The starting design was a 79-residue minibinder that lay against its target, a ricin B lectin domain-containing protein from Pleosporales, using its second and third helices and the loop between them. Every structure and binding outcome described here was predicted by computation, and none was measured in an assay.

Target sequence: MATPDLDTNQWYQIYLGEDKNGQSLVGTSLYTGSGTKGAVFLSPSNTTEPVQNWQIFPVTVNDTTAYTLRSKDSGPNGFLGAQYTPEEATEGKTRPAMFRGDVANNNVYWSFGSWGDGTWFLTCAANGSDYRMNKKNNGIMAMSPNLTAPQNGQRYSFAPIAKIDDVKYSSVNVS

Starting binder: FDLEALIRKHGLTADEARSLRIFQKLLDRLAKSNLSDDSIREILREQKGQMKGKPEVVRRIADEAEEHFFAELARRAAQ

A model of the two together, with the target as the first chain:
């Protein structure tokens, strides 16, 4: 079982495909109030932007390792997630978003799979292994099925940016 | 458009100001995203719903920020 070689104490750029100067994942801050969500999308790479700096932190869920991802902008309580509901069962309608960890469910538990070319796909526990984070042709992010592999909008890479020196990021409280 | 002036003018609470600053930052990030206007509107439709529980003055300021944002996008596209 392969996983990316990731250091919990590093801010990472998560970029599309193999060009770290191309497009990178953005995760924004959340508004106040329960049930609020931040936005997730791709933008031209700029690792000075806190929204493009990600911590990837392992957690144990039912004796299995999963990963939580939070951006420097979303803060220690703002996590990448994807909510799946029966109303959104149609392909490509479920979108990644930033969720509050203190009101989250399994929407924020991620796993990685190798494409075998140095890039990875991301699956969310709430959606199951048949759906992967994907940039659609119009640029909107979605949880999309993998019908053929590798898919260009489903290939992601990780690059270290800087060491994390904020104690607020030394643990994860998701429930 | 001057968000901080509006925050001061209406005496908004710290939580209200934070929400509007987060929204303005989202607009700024979307301006840099190279997404089409249609895709930006789709994202904003979902994100602006976060303001439904806020006081009317906060929602109006968010609407003004959004209107200014699209006016600026249109102005830049015309150049």
């Amino acid at each position: 079982m392969a996983t990316p070689d990731l250091d919990t104490n590093q801010w990472y750029q998560i970029y599309l495909g193999e060009d770290k100067n191309g497009q990178s994942l953005v995760g924004t801050s959340l508004y106040t109030g329960s049930g609020t969500k931040g936005a997730v999308f791709l933008s031209p790479s700029n690792t000075t932007e806190p929204v493009q700096n990600w911590q990837i932190f392992p957690v144990t869920v039912n004796d299995t390792t999963a990963y939580t991802l939070r951006s420097k902008d979303s803060g220690p309580n703002g996590f990448l997630g994807a909510q799946y509901t029966p109303e959104e069962a149609t392909e490509g309608k479920t979108r990644p978003a930033m969720f509050r960890g203190d009101v989250a469910n399994n929407n924020v538990y991620w796993s990685f799979g190798s494409w075998g070319d140095g890039t990875w796909f991301l699956t969310c526990a709430a959606n199951g292994s048949d759906y992967r984070m994907n940039k659609k042709n119009n640029g909107i992010m979605a949880m999309s099925p993998n019908l053929t592999a590798p898919q260009n909008g489903q290939r992601y890479s990780f690059a270290p940016i800087a060491k994390i020196d904020d104690v607020k990021y030394s643990s994860v409280n998701v429930s | 458009f001057d968000l901080e002036a509006l925050i001061r003018k209406h005496g908004l609470t710290a939580d209200e100001a934070r929400s509007l600053r987060i929204f303005q930052k989202l607009l700024d990030r979307l301006a840099k995203s190279n997404l089409s206007d249609d895709s930006i509107r789709e994202i904003l439709r979902e994100q602006k719903g976060q303001m439904k529980g806020k006081p009317e003055v906060v929602r109006r300021i968010a609407d003004e920020a959004e209107e200014h944002f699209f006016a600026e996008l249109a102005r830049r596209a015309a150049q």

On the binder's second helix, Ile22 and Phe23 met the target's Tyr31, while Leu26 and Leu30 rested on the target's Phe41, a strand residue. The binder's Lys25 formed a salt bridge with target Asp73, as Arg29 and Lys32 did with target Glu49. The third helix ran past the target's Ile140 and Arg95 to the loop holding Thr36 and Lys37. Each round made one or two swaps in the parent sequence, meaning the best design up to that point.

## Round 1: L30E+N34L

The binder's Leu30 lay against target Phe41, and its loop residue Asn34 touched target Pro44. The predicted effect of swapping both was strongly negative, and the variant could not be placed reliably on the target. Burying a charged glutamate against an aromatic ring was a plausible cost, though N34L may also have contributed.

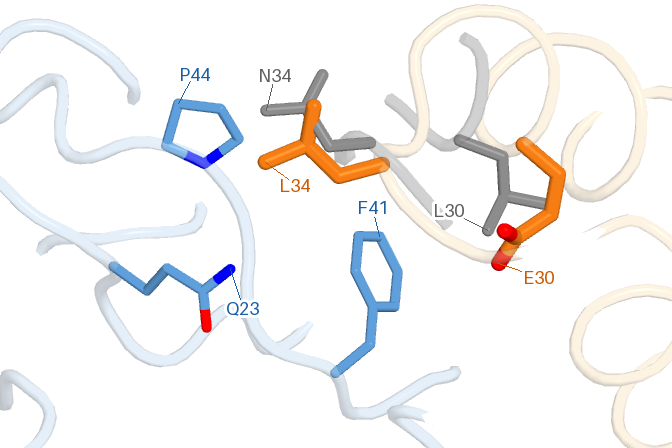
L30E+N34L is shown near target Gln23, Phe41 and Pro44, with old side chains gray, new ones orange and target residues blue. Only one of the repeated predictions is pictured each time, with dashes for its possible hydrogen bonds; the discussion ignores those that don't recur across predictions.

## Round 2: S33P

Ser33, in the binder's connecting loop, also touched target Phe41. Proline here was predicted to diminish binding sharply. It made no consistent contact with the target, and the neighboring Lys32 lost its salt bridge to target Glu49. Proline restricts the backbone and lacks an amide hydrogen, so it probably distorted the turn out of the helix.

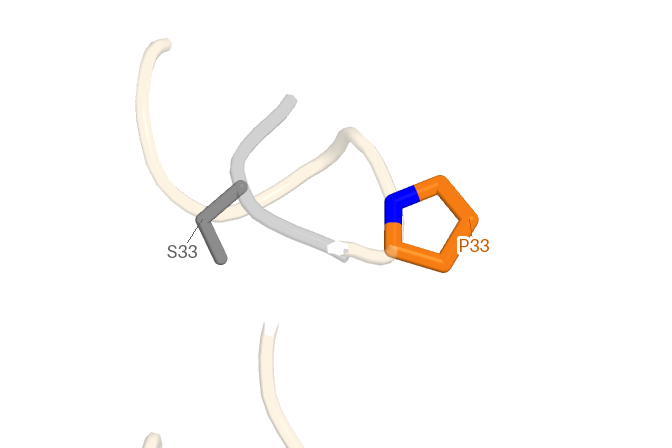
S33P is shown with the old binder laid onto the new pose and no target residue close enough to draw.

## Round 3: I22M+E42W

The binder's Ile22 sat against target Ser29, Leu30 and Tyr31, and its Glu42 against target Arg95 and Ile140. The modelled interaction got much weaker. Both new side chains kept those partners, while the binder's Gln50 slipped off target Tyr31. A bulky tryptophan or a longer methionine may have nudged the helices, but the contacts did little to explain so large a drop.

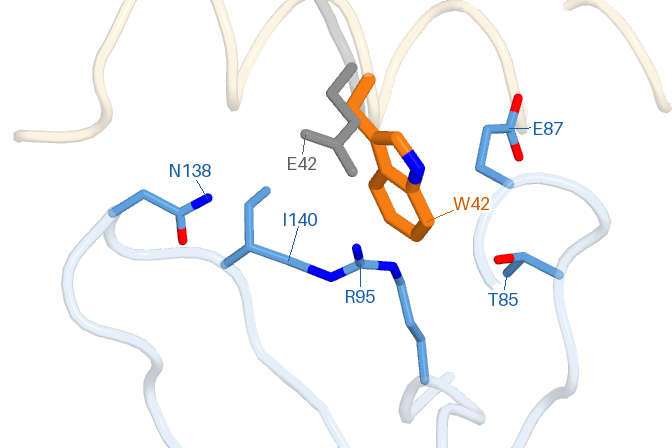
E42W is shown among target Glu87, Arg95, Asn138 and Ile140.

## Round 4: L30S

This swap changed only the binder's Leu30, which covered part of target Phe41. The predicted effect was negative. Serine hardly reached the ring, and two other contacts disappeared: binder Phe23 with target Tyr31, and binder Glu42 with target Ile140. Leucine's hydrophobic bulk apparently helped seat both helices.

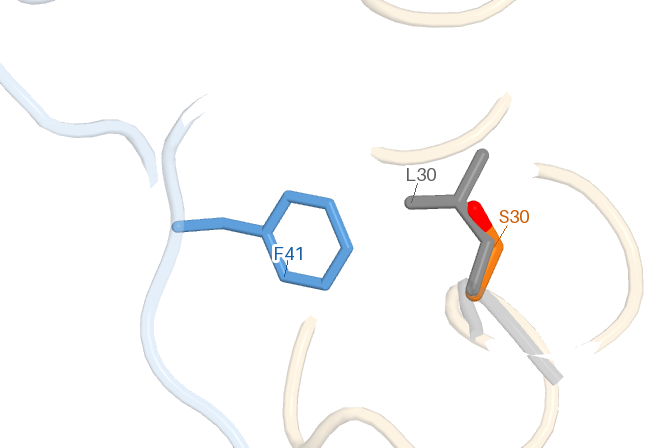
L30S is shown beside target Phe41.

## Round 5: S39Q+E46R

The binder's Ser39 hydrogen-bonded to the backbone of target Asn138 and touched Ile140, while its Glu46 formed a salt bridge with target Arg95. Predicted binding fell steeply, and no dependable pose emerged. Arginine facing arginine would turn attraction into repulsion, and glutamine may have been too long for serine's niche. Either could have been responsible.

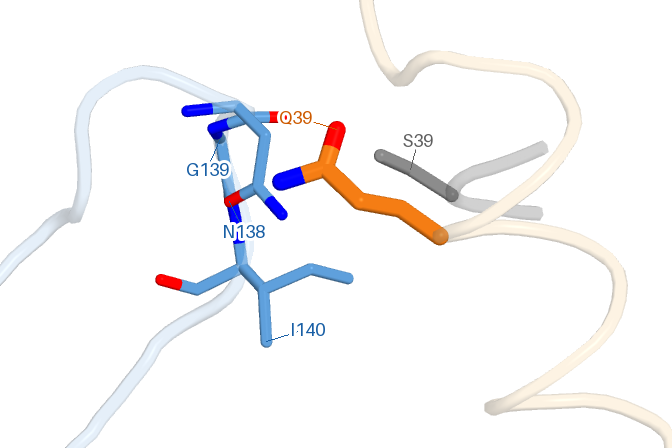
S39Q is shown near target Asn138, Gly139 and Ile140, with the variant laid onto the earlier design's pose.

## Round 6: E42K+Q50N

The binder's Glu42 lay against target Arg95 and Ile140. Its Gln50 touched target Tyr31, Thr36 and Lys37, hydrogen-bonding to the backbone of the last. Together the swaps were predicted to diminish binding greatly, leaving the binder's position uncertain. Lysine would bring a positive charge close to Arg95, although this round could not separate that from the shortening at position 50.

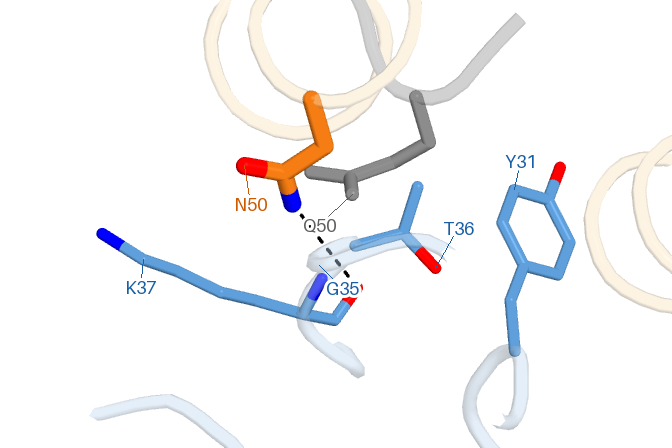
Q50N is shown near target Tyr31, Gly35, Thr36 and Lys37.

## Round 7: I22V+K54Y

The binder's Ile22 contacted target Ser29, Leu30 and Tyr31, and its Lys54 hydrogen-bonded to target Thr32. The modelled interaction got stronger, and this variant became the parent sequence.

Valine kept all of isoleucine's partners, and tyrosine bonded to the backbone of Thr32. The binder's Ser19 also gained a contact with target Tyr31 and a hydrogen bond to the Thr32 backbone. The smaller valine may have let the helix settle closer, but neither swap was tested alone.

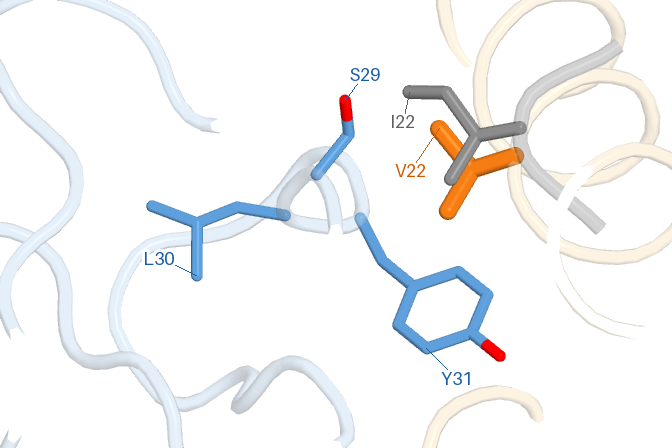
I22V is shown against target Ser29, Leu30 and Tyr31.

## Round 8: Q50N

The binder's Gln50, lying against target Tyr31, Thr36 and Lys37, was now shortened on its own. This was predicted to boost binding, and Asn50 joined the parent sequence.

Asparagine still touched Tyr31 and Thr36 and kept the hydrogen bond to the Lys37 backbone. The binder's Glu46 gained a salt bridge to target Lys37, though its Gln47 lost a contact with Tyr31 and its Tyr54 lost the bond to Thr32. The shorter amide perhaps left room for the new charge pair. The result also made E42K the likelier cause of the drop in round 6, although the parent sequence had since changed.

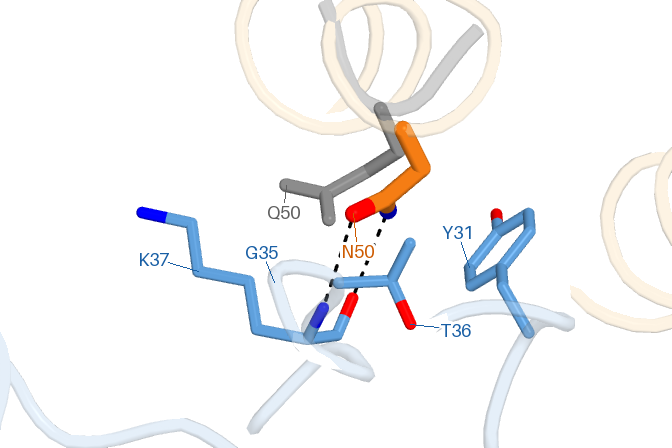
Q50N is shown with target Tyr31, Thr36 and Lys37 around it.

## Round 9: L30W

The binder's Leu30, still resting on target Phe41, was exchanged for tryptophan. The predicted effect was severely negative, with no trustworthy placement of the binder. Taken with the serine and glutamate variants, this suggested a space that suited a hydrophobic side chain of moderate size and could not take an indole ring.

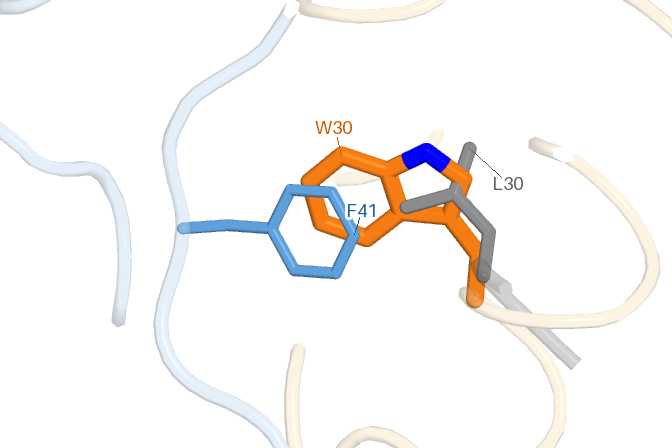
L30W is shown next to target Phe41.

## Round 10: N34M+N50L

The binder's Asn34 touched target Pro44, and its Asn50 touched target Tyr31 and Thr36 while bonding to the Lys37 backbone. With both replaced, the modelled interaction weakened.

Methionine stayed on Pro44, and leucine reached Tyr31 and Lys37 but could not make the hydrogen bond. The binder's Phe23 gained contact with target Tyr31, while its Gln47 left target Ala39. The missing hydrogen bond was a likely reason, though a role for N34M could not be excluded.

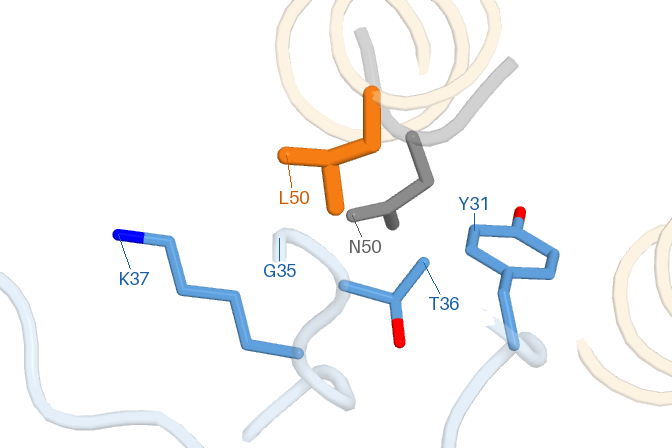
N50L is shown near target Tyr31, Thr36 and Lys37.

## Round 11: E42H

In the parent sequence, the binder's Glu42 now touched only target Ile140. Histidine left predicted binding essentially unchanged and was not kept. It preserved that contact, although the binder's Glu46 lost its salt bridge to target Lys37. A negative charge at position 42 thus seemed dispensable, and the lysine and tryptophan variants may instead have suffered from positive charge, bulk or their companion swaps.

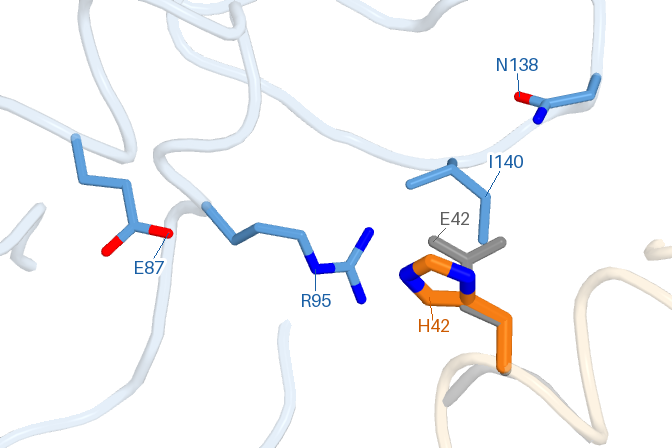
E42H is shown among target Glu87, Arg95, Asn138 and Ile140.

## Round 12: S33T

The binder's Ser33, beside target Phe41, gained a methyl group. The predicted effect was neutral, so the parent sequence stayed as it was. Threonine held the Phe41 contact, while binder Asn34 drew away from target Pro44. Unlike proline, this small polar residue probably left the turn largely intact.

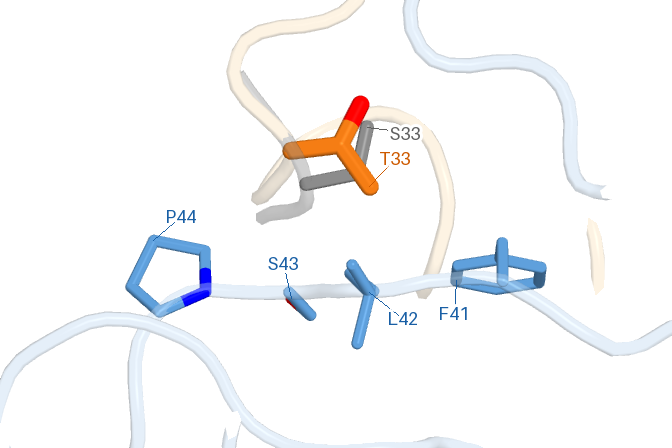
S33T is shown beside target Phe41, Leu42, Ser43 and Pro44.

## Round 13: D15E+S19V

The binder's Asp15 touched target Thr32, and its Ser19 by now only grazed target Tyr31 and Thr32. The modelled interaction stayed about as strong, and neither swap was carried forward. Glutamate added a hydrogen bond to Thr32, valine remained marginal, and binder Val22 lost contact with target Leu30. Small gains and losses at this edge may have cancelled.

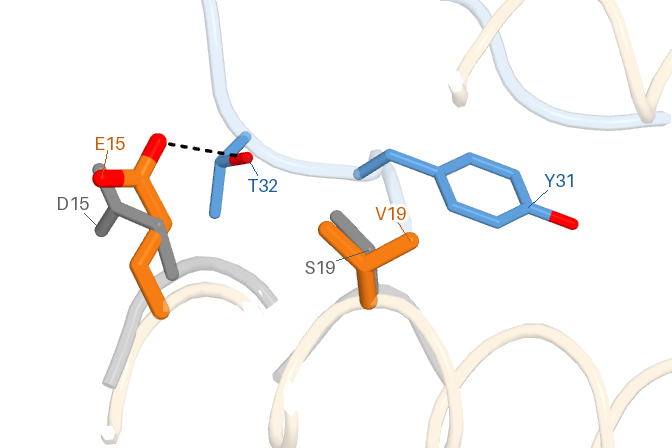
D15E+S19V is shown near target Tyr31 and Thr32.

## Round 14: L35A+Q47K

The binder's Leu35 contacted target Phe41 and Gly139. Its Gln47 lay over target Gly38 and Ala39 and hydrogen-bonded to Tyr31 and the Lys37 backbone. The pair of swaps was predicted to diminish binding drastically, and no convincing complex was obtained. Alanine would leave a hydrophobic gap, while lysine would replace a well-bonded amide with a positive charge near Lys37. Their separate costs remained unknown.

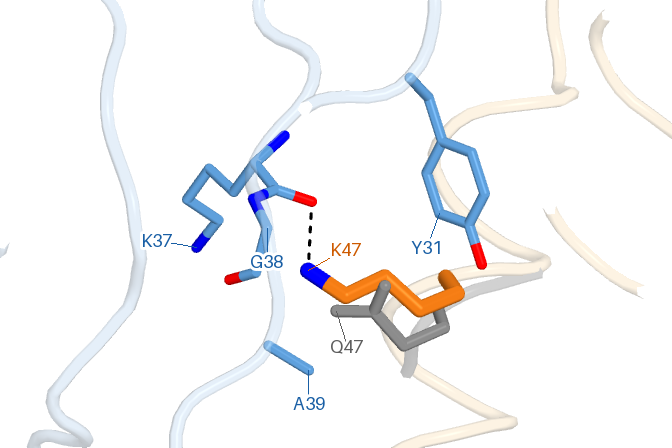
Q47K is shown near target Tyr31, Lys37, Gly38 and Ala39.

## Round 15: R29D+S33T

The binder's Arg29 now touched only target Val51, without its original salt bridge, and its Ser33 lay against target Phe41. The predicted effect was positive, and both swaps were kept.

Threonine contacted target Ser43 as well as Phe41. Aspartate sat close to target Glu49 and Asp73, where like charges should repel. Since S33T alone had been neutral on the same parent sequence, the gain seemed to need R29D, alone or in combination. Removing a long arginine may have eased the fit, but the contacts did not explain the gain.

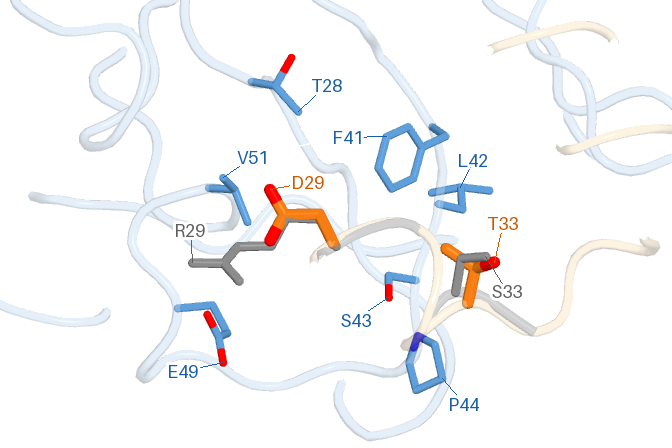
R29D+S33T is shown near target Phe41, Ser43, Glu49 and Val51.

## The final design and what the target favors

The round 15 variant, carrying I22V+R29D+S33T+Q50N+K54Y, was the best overall. It was predicted to bind far better than the starting design, with a confidently modelled interface.

Final binder: FDLEALIRKHGLTADEARSLRVFQKLLDDLAKTNLSDDSIREILREQKGNMKGYPEVVRRIADEAEEHFFAELARRAAQ

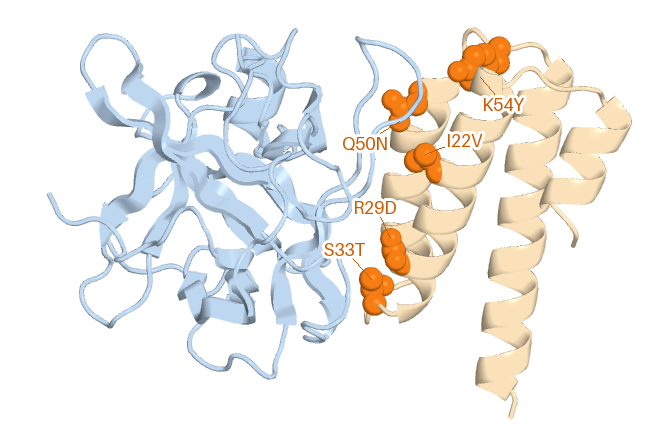
The whole final complex is shown with the target pale blue, the binder pale orange and the side chains that differ from the start as orange spheres.

The predictions favored medium-sized hydrophobic side chains over the target's exposed nonpolar residues: binder Leu26 and Leu30 on Phe41, Val22 on Tyr31, Leu35 by Gly139, and Ile43 on Ile140. Position 30 had the clearest support, while positions 26 and 43 were never varied.

Around these, the predictions favored compact polar groups that reached the target's backbone: binder Ser19 to Thr32, Ser39 to Asn138, and Gln47 and Asn50 to Lys37. Binder position 33 suited serine or threonine. The binder's Glu42 and Glu46 faced target Arg95, with Glu46 also reaching Lys37, and its Lys25 and Lys32 paired with target Asp73 and Glu49. Binder Asp29 was accepted beside those same acids, so charge matching alone was an incomplete guide.

The predictions argued against a small polar or very large residue at binder position 30, and against proline at 33. Less certainly, because the evidence came from paired swaps, they disfavored a charge at 30, a shrunken side chain at 35, loss of the amide at 50, and positive charges at 42, 46 or 47, facing the target's Arg95 and Lys37.